The target is an insertion element IS150 protein InsJ-like helix-turn-helix domain-containing protein from Coriobacteriaceae, or possibly one domain of it: MSEATRTRTHAPEVRQRAVEILQEGVGHRALAAELGIPQATARQWARAYAVGGADAVLNAGSHHHTYSYDVKLAVVKDRLENGLTVREAMIKHKIPSESSVKAWCRQYRESGEAALVDKPRGRKPRVKKAE

The starting binder is a 120-residue nanobody: QVQLQESGGGLVQAGGSLRLSCAASGSTSGILSMGWYRQAPGKQRELVAAINKDGNEAYANSVKGRFTISRDNAANTVYLQMNSLKPEDTAVYYCNVKKYEGGGIITEYWGQGTQVTVSS

A model of the two together, with the target as the first chain:
């Protein structure tokens, strides 16, 4: 009789198994095969591991980090002015979240440096009235 | 629901070969990974080999070069060719299937296990 278990791909036990596999130097394709997860997810975790080690895989998406304006600006400048890739900027500045780096760059391109300042009331779309 | 049918285990002398088979039936759409784990008495269950729909393979270091995994996608069947068997390979071998349900859900199925015994 077959035994069945349902698990979220991003569950702690799946992430822990991923860390164990990645510690052995396994690439994302073999990781995907062993974990039975989409190759894109395995690639994301392998990249997170390369940037921030086990902690980056185990805690990705569950951390709410507040980064200073200066850190965000340095990351954005490295991306947009100094030619670093998103991955390179993550490694240099120890930012475990690829989505954060991408969001800061998008915010900066849309609204300049002011977009990187923390807002106490959360993120409302900035609306300009034409007059 | 996926049902798994394992076959091919048994007793063999060191240096011998065995071929394990595991056929999946039922709701097999979405199976991404098939393979085997093994558990020897007093030890934790460990990966032996796995293969996914894209043909990517994973092996435990202890079996690389001796074991080969393959998959017949049309039959939803996975095979493990075990060559140059050692007494250390003695264990219950469990077929394992991982089905991706979408929405970030994995359903993992286990077979009942087949004994492989390698005599010295």
């Amino acid at each position: 009789m077959s035994e069945a278990t349902r698990t979220r791909t991003h569950a702690p036990e799946v992430r822990q198994r991923a860390v164990e596999i990645l510690q052995e130097g396994v690439g994302h394709r073999a990781l995907a095969a062993e974990l039975g997860i989409p190759q894109a997810t395995a690639r994301q975790w392998a990249r997170a591991y390369a940037v921030g080690g086990a902690d980056a895989v185990l805690n990705a998406g569950s951390h709410h980090h507040t980064y200073s304006y200066d850190v965000k600006l340095a990351v954005v400048k490295d991306r947009l002015e100094n030619g670093l890739t998103v991955r390179e900027a993550m490694i240099k500045h120890k930012i475990p979240s690829e989505s954060s780096v991408k969001a800061w760059c998008r915010q900066y391109r849309e609204s300049g440096e002011a977009a990187l300042v923390d807002k106490p009331r959360g993120r409302k779309p900035r609306v300009k009235k034409a007059e | 629901q996926v049902q798994l049918q394992e076959s091919g285990g048994g007793l063999v002398q060191a240096g011998g070969s065995l071929r394990l088979s595991c056929a999946a039936s039922g709701s097999t759409s979405g199976i991404l990974s098939m393979g085997w784990y093994r558990q020897a008495p007093g030890k934790q269950r460990e990966l032996v080999a796995a293969i996914n729909k894209d043909g990517n393979e994973a092996y435990a270091n202890s079996v690389k070069g001796r074991f080969t995994i393959s998959r017949d996608n049309a039959a939803n069947t996975v095979y493990l060719q075990m060559n140059s068997l050692k007494p250390e390979d003695t264990a219950v071998y469990y077929c394992n299937v991982k089905k991706y349900e979408g929405g970030g859900i994995i359903t993992e199925y286990w077979g009942q296990g087949t004994q492989v015994t390698v005599s010295s």

The site has two parts. One is the target's N-terminal stretch, with a short strand from Thr5 to Arg8. The other is a helix carrying Arg29 through Leu35, followed by a Gly36–Ile37–Pro38 loop and a return to helix at Gln39. Residues are numbered sequentially along each chain, without an antibody numbering scheme. All structures and outcomes here are predictions from a structural model, plausible but never checked by measurement.

## Candidate 1: Tyr100Leu

Swapping Tyr100 for leucine in the nanobody's CDR3 loop improves predicted binding. The starting design has no reliable placement on the target, whereas this candidate settles with Leu100 against the target's Pro38.

A proline ring offers a small nonpolar surface, and leucine may fit it more easily than the longer, rigid tyrosine. With no trustworthy tyrosine contacts to compare, that remains an inference. This candidate becomes the current lead.

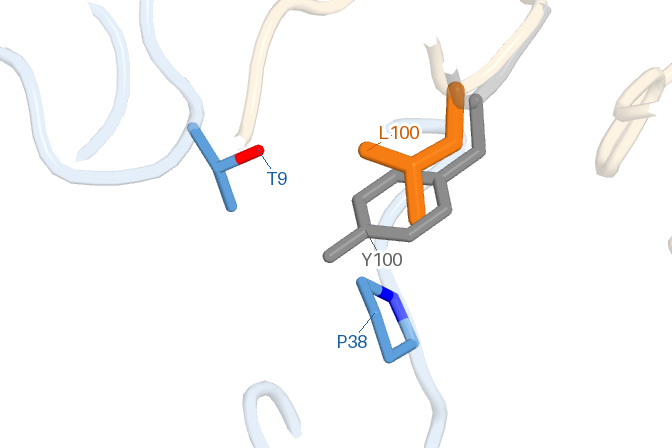
Tyr100Leu beside target Thr9 and Pro38, with the old side chain in gray, the new one in orange and the target's residues in blue. Only one of the repeated predictions is pictured each time, with dashes for its possible hydrogen bonds; the description keeps to bonds found in a majority of the models.

## Candidate 2: Leu32Phe

Leu32Phe, in CDR1, is strongly disfavored by the calculation. In the current lead, Leu32 rests on the target's Gly36, Ile37 and Pro38, but with phenylalanine the model finds no convincing complex. Both side chains are hydrophobic, so the likelier problem is fitting a broad ring against this tight loop.

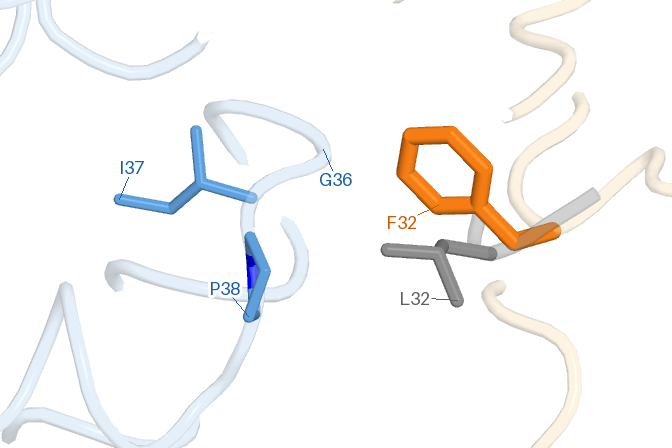
Leu32Phe with target Gly36, Ile37 and Pro38.

## Candidate 3: Leu32Tyr

With Leu32Tyr, predicted binding is again sharply reduced. Leucine's packing on the target loop gives way to an uncertain placement of the whole nanobody. Tyrosine adds a hydroxyl that could form hydrogen bonds, yet it brings no rescue, which suggests that aromatic bulk is the shared obstacle. The current lead keeps Leu32.

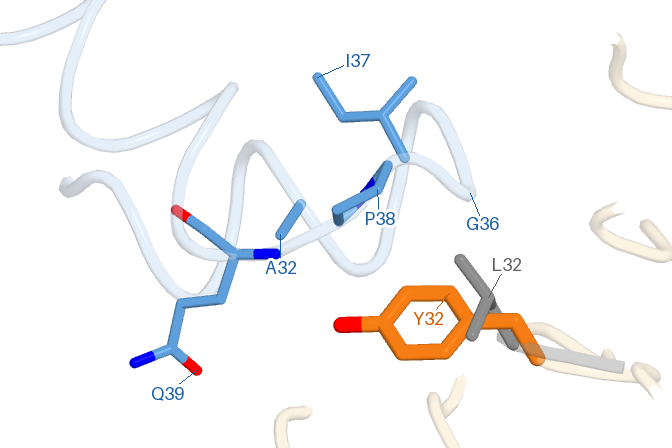
Leu32Tyr with target Ala32 and Gly36 through Gln39.

## Candidate 4: Ala58Leu

The CDR2 swap Ala58Leu is predicted to diminish binding greatly. Ala58 lies against Ala30 of the target helix, and the leucine version has no dependable pose. Two alanines let their backbones approach closely, so a larger side chain probably holds the surfaces apart. The swap is dropped.

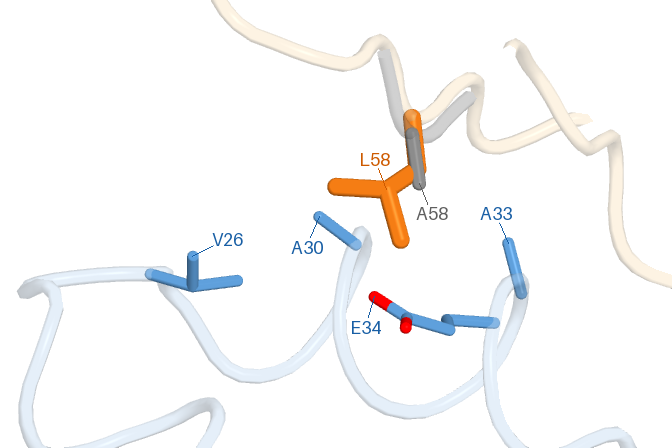
Ala58Leu laid onto the earlier design's pose, with target Val26, Ala30, Ala33 and Glu34.

## Candidate 5: Asn56Ser

The calculation heavily disfavors Asn56Ser, also in CDR2. Asn56 leans on the target's Arg29 and hydrogen-bonds to its Gln39, while the serine candidate cannot be placed with confidence. Serine is polar but shorter, and it may give up those contacts while offering nothing in return.

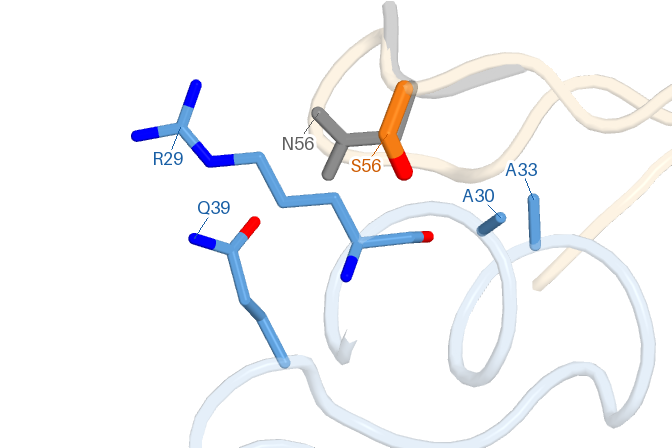
Asn56Ser superposed on the earlier design's pose, with target Arg29, Ala30, Ala33 and Gln39.

## Candidate 6: Ser33Gln

Ser33Gln, in CDR1, reduces predicted binding by a wide margin. The nanobody's Ser33 hydrogen-bonds to the backbone of the target's Ala33, near the end of the helix, and with glutamine no clear binding arrangement emerges.

Glutamine can make hydrogen bonds too, but its polar group sits much farther out. A backbone partner has little freedom to move, so serine's short reach is probably what suits this spot.

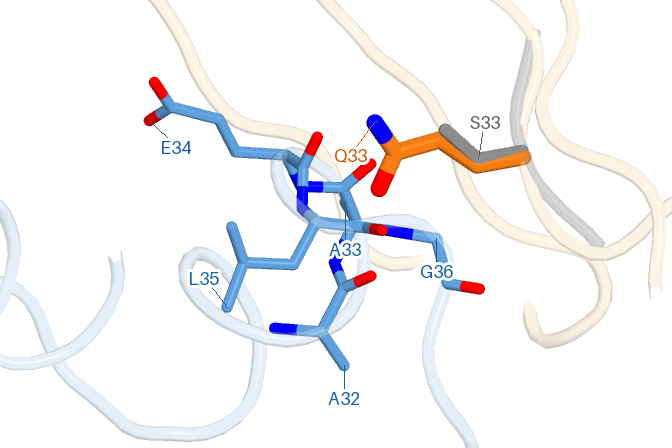
Ser33Gln laid onto the earlier design's pose, with target Ala32 through Gly36.

## Candidate 7: Ile106Leu

Predicted binding is essentially unchanged by Ile106Leu in CDR3. Ile106 makes a backbone-to-backbone hydrogen bond with the target's Thr7 and packs against its Thr9. Leucine keeps the bond but loses the packing, and the nanobody's Lys98 now sits near the target's Arg17, another positive charge.

The backbone pairing may be what matters most here, and either side chain allows it. With nothing gained, Ile106 stays.

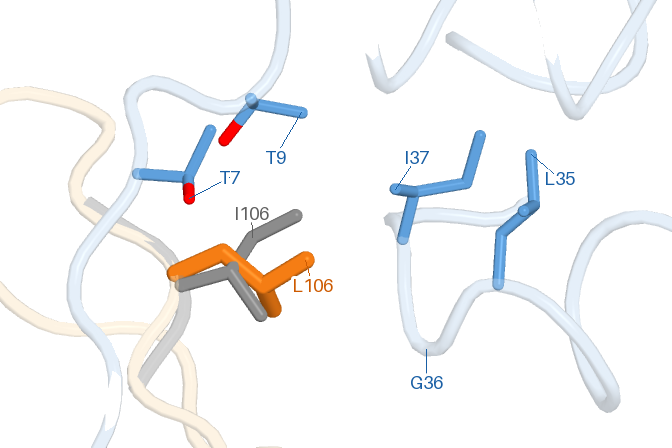
Ile106Leu with target Thr7, Thr9, Leu35, Gly36 and Ile37.

## Candidate 8: Ile105Val

One position earlier, Ile105Val is predicted to diminish binding. Ile105 touches both Arg6 and Arg8 on the target strand, whereas valine reaches only Arg6.

Alternate residues of a strand point the same way, and arginine has a nonpolar stem beneath its charged tip. Isoleucine appears just long enough to bridge these stems, and it remains in the current lead.

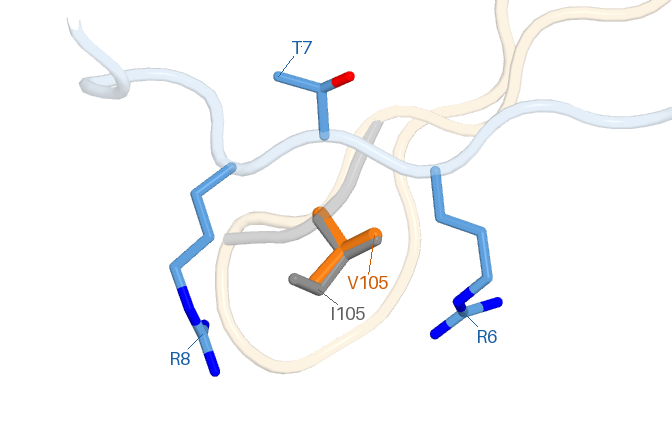
Ile105Val with target Arg6, Thr7 and Arg8.

## Candidate 9: Glu101His

Glu101His, in CDR3, is disfavored by the calculation. Glu101 only grazes the target's Arg6, yet the histidine candidate lacks a reliable pose. So faint a contact does not explain the result, although losing a negative charge near an arginine-rich stretch could contribute.

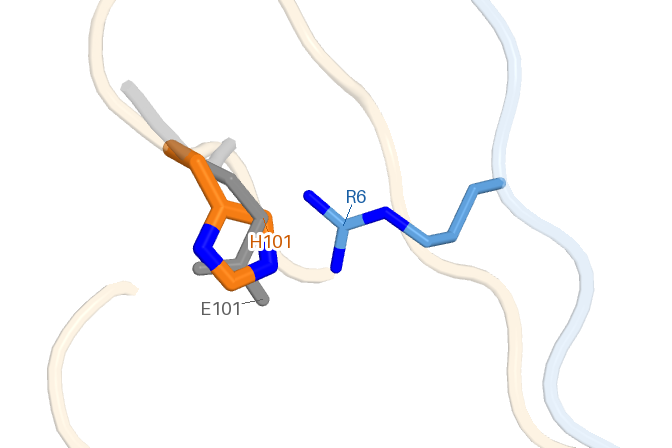
Glu101His beside target Arg6.

## Candidate 10: Asn56Trp

Predicted binding is reduced with Asn56Trp. Tryptophan spreads across the target's His28, Arg29, Ala32 and Gln39, covering more than asparagine does, but the hydrogen bond to Gln39 is gone. A large ring may be a poor match for this mostly polar patch, however much of it the ring touches. The swap is not kept.

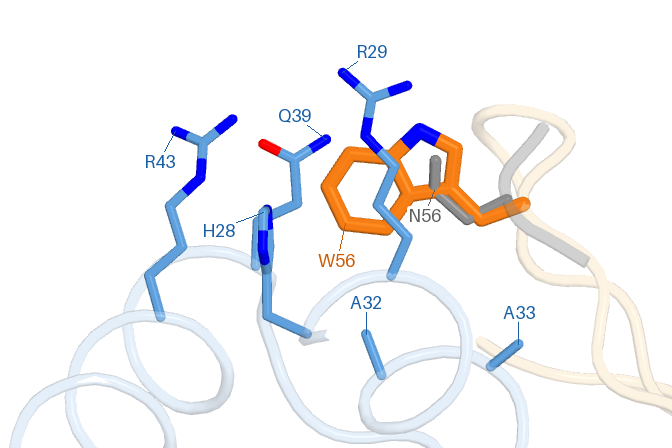
Asn56Trp with target His28, Arg29, Ala32, Ala33, Gln39 and Arg43.

## Candidate 11: Ile105Asn

Ile105Asn brings a large reduction in predicted binding. Where isoleucine spans the target's Arg6 and Arg8, asparagine leaves the model unsure where the nanobody belongs. Together with the milder loss for valine, this suggests that position 105 needs both reach and nonpolar character.

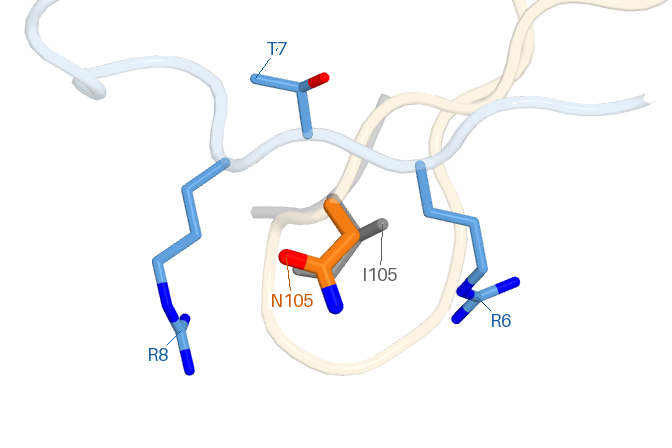
Ile105Asn superposed on the earlier design's pose, with target Arg6, Thr7 and Arg8.

## Candidate 12: Asn56Gly

Asn56Gly is predicted to boost binding. Glycine gives up the hydrogen bond to the target's Gln39 and only brushes its Arg29 and Ala33. The gains appear elsewhere in CDR2: Ala50 now packs against target Ala33, while Asn52 rests on target Ala32 and hydrogen-bonds to its backbone.

Glycine can adopt backbone angles that are difficult for serine, tryptophan or asparagine, which may let the loop settle differently on the helix. Small size alone seems insufficient, given how serine fares. The current lead is now Asn56Gly/Tyr100Leu.

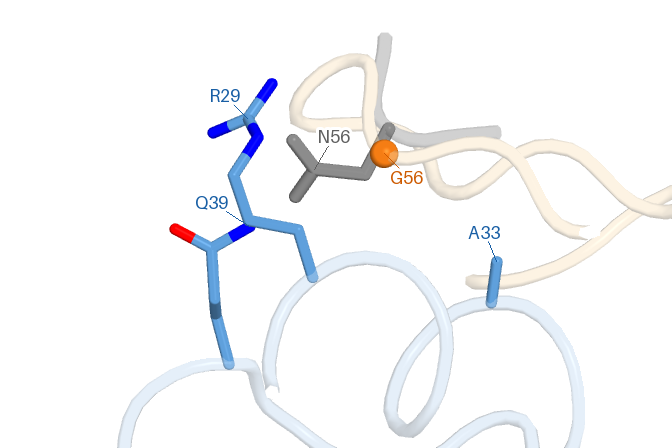
Asn56Gly with target Arg29, Ala33 and Gln39.

## Candidate 13: Lys98Val

At the base of CDR3, Lys98Val is strongly disfavored by the calculation. Lys98 lies along the target's Leu35 and Gly36 and hydrogen-bonds to the backbone of its Glu34. With valine, the complex is no longer well defined.

The C-terminal end of a helix exposes backbone carbonyls and carries a partial negative charge. Lysine's long stem and positive tip seem well suited to it, and valine supplies neither. Lys98 stays.

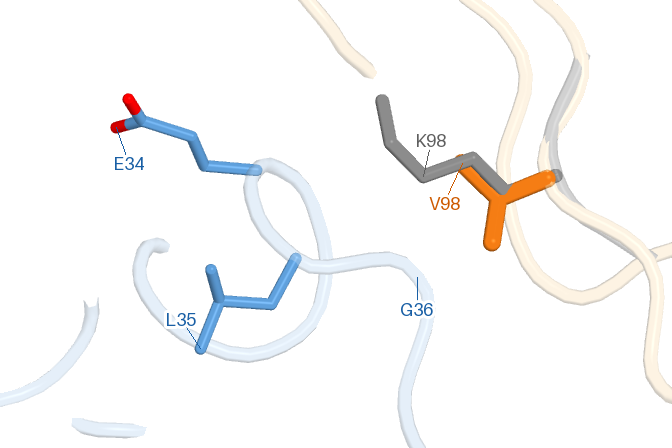
Lys98Val laid onto the earlier design's pose, with target Glu34, Leu35 and Gly36.

## Candidate 14: Leu32Asn

The calculation favors Leu32Asn. Leucine's packing on the target's Gly36, Ile37 and Pro38 is replaced by hydrogen bonds from asparagine to the backbone of Gly36 and Ile37. The gain comes even though the nanobody's Asn52 loses its bond and packing with target Ala32.

Asparagine is close to leucine in size, so it probably fits where the aromatic rings do not, while also satisfying the loop's exposed backbone. The swap joins the current lead.

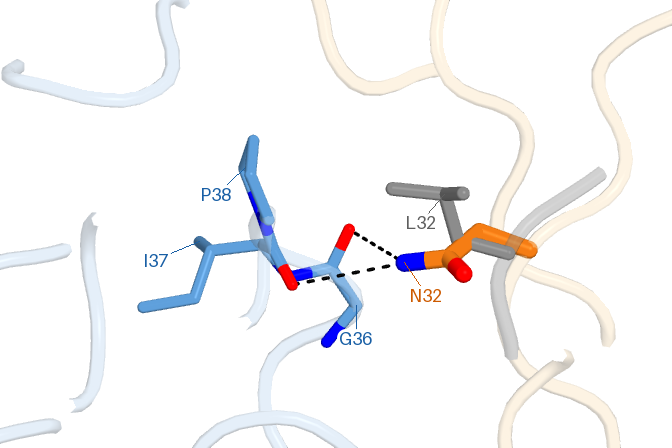
Leu32Asn with target Gly36, Ile37 and Pro38.

## Candidate 15: Gly56Asn

Gly56Asn restores the original residue and leaves predicted binding about the same. In place of glycine's glancing contacts, asparagine again packs against the target's Arg29 and bonds to its Gln39. Meanwhile, the nanobody's Ala50 loses contact with target Ala33, and its Val2 loses a backbone hydrogen bond to target Ser2.

These changes may roughly cancel. Glycine's earlier advantage seems to depend on context, perhaps because the Asn52 contacts it brought have already gone with Leu32Asn. Gly56 is retained.

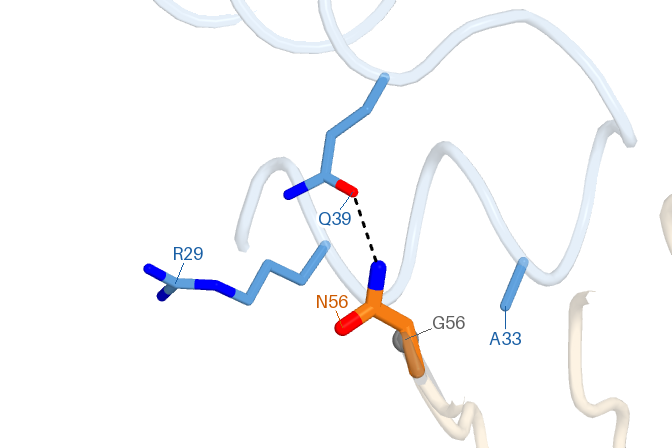
Gly56Asn with target Arg29, Ala33 and Gln39.

## The resulting design

The best design overall is Leu32Asn/Asn56Gly/Tyr100Leu. Its predicted binding is greatly improved over the start, and its interface is modelled with confidence.

Its sequence is: QVQLQESGGGLVQAGGSLRLSCAASGSTSGINSMGWYRQAPGKQRELVAAINKDGGEAYANSVKGRFTISRDNAANTVYLQMNSLKPEDTAVYYCNVKKLEGGGIITEYWGQGTQVTVSS

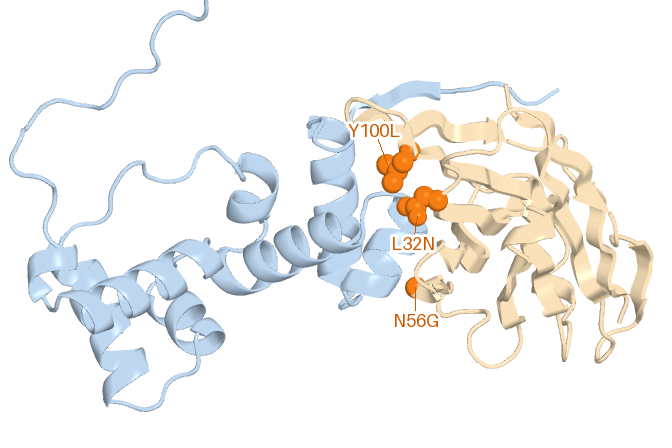
The whole final complex, with the target in pale blue, the binder in pale orange and the side chains changed by Leu32Asn/Asn56Gly/Tyr100Leu as orange spheres.

## What this target wants

The predictions favor a binder that engages the target's backbone. Along the N-terminal stretch, the nanobody's Gly104, Ile106 and Glu108 pair backbone to backbone with target Thr9, Thr7 and Thr5. Position 106 accepts either isoleucine or leucine, while position 105 does best with a nonpolar side chain long enough to span target Arg6 and Arg8.

At the helix end and the loop beyond, the model prefers polar groups with suitable reach: the binder's Asn32, Ser33 and Lys98 all bond to target backbone. Beside them, a medium-sized hydrophobic residue, Leu100, covers target Pro38. Against the helix itself, CDR2 is favored with a small alanine at 58 and glycine at 56, where asparagine does about as well once Asn32 is present.

The calculations argue against aromatic rings at binder positions 32 and 56, tyrosine at 100, and longer side chains at 33 and 58. They also disfavor serine at 56, histidine in place of Glu101, and shorter replacements for Lys98 or Ile105.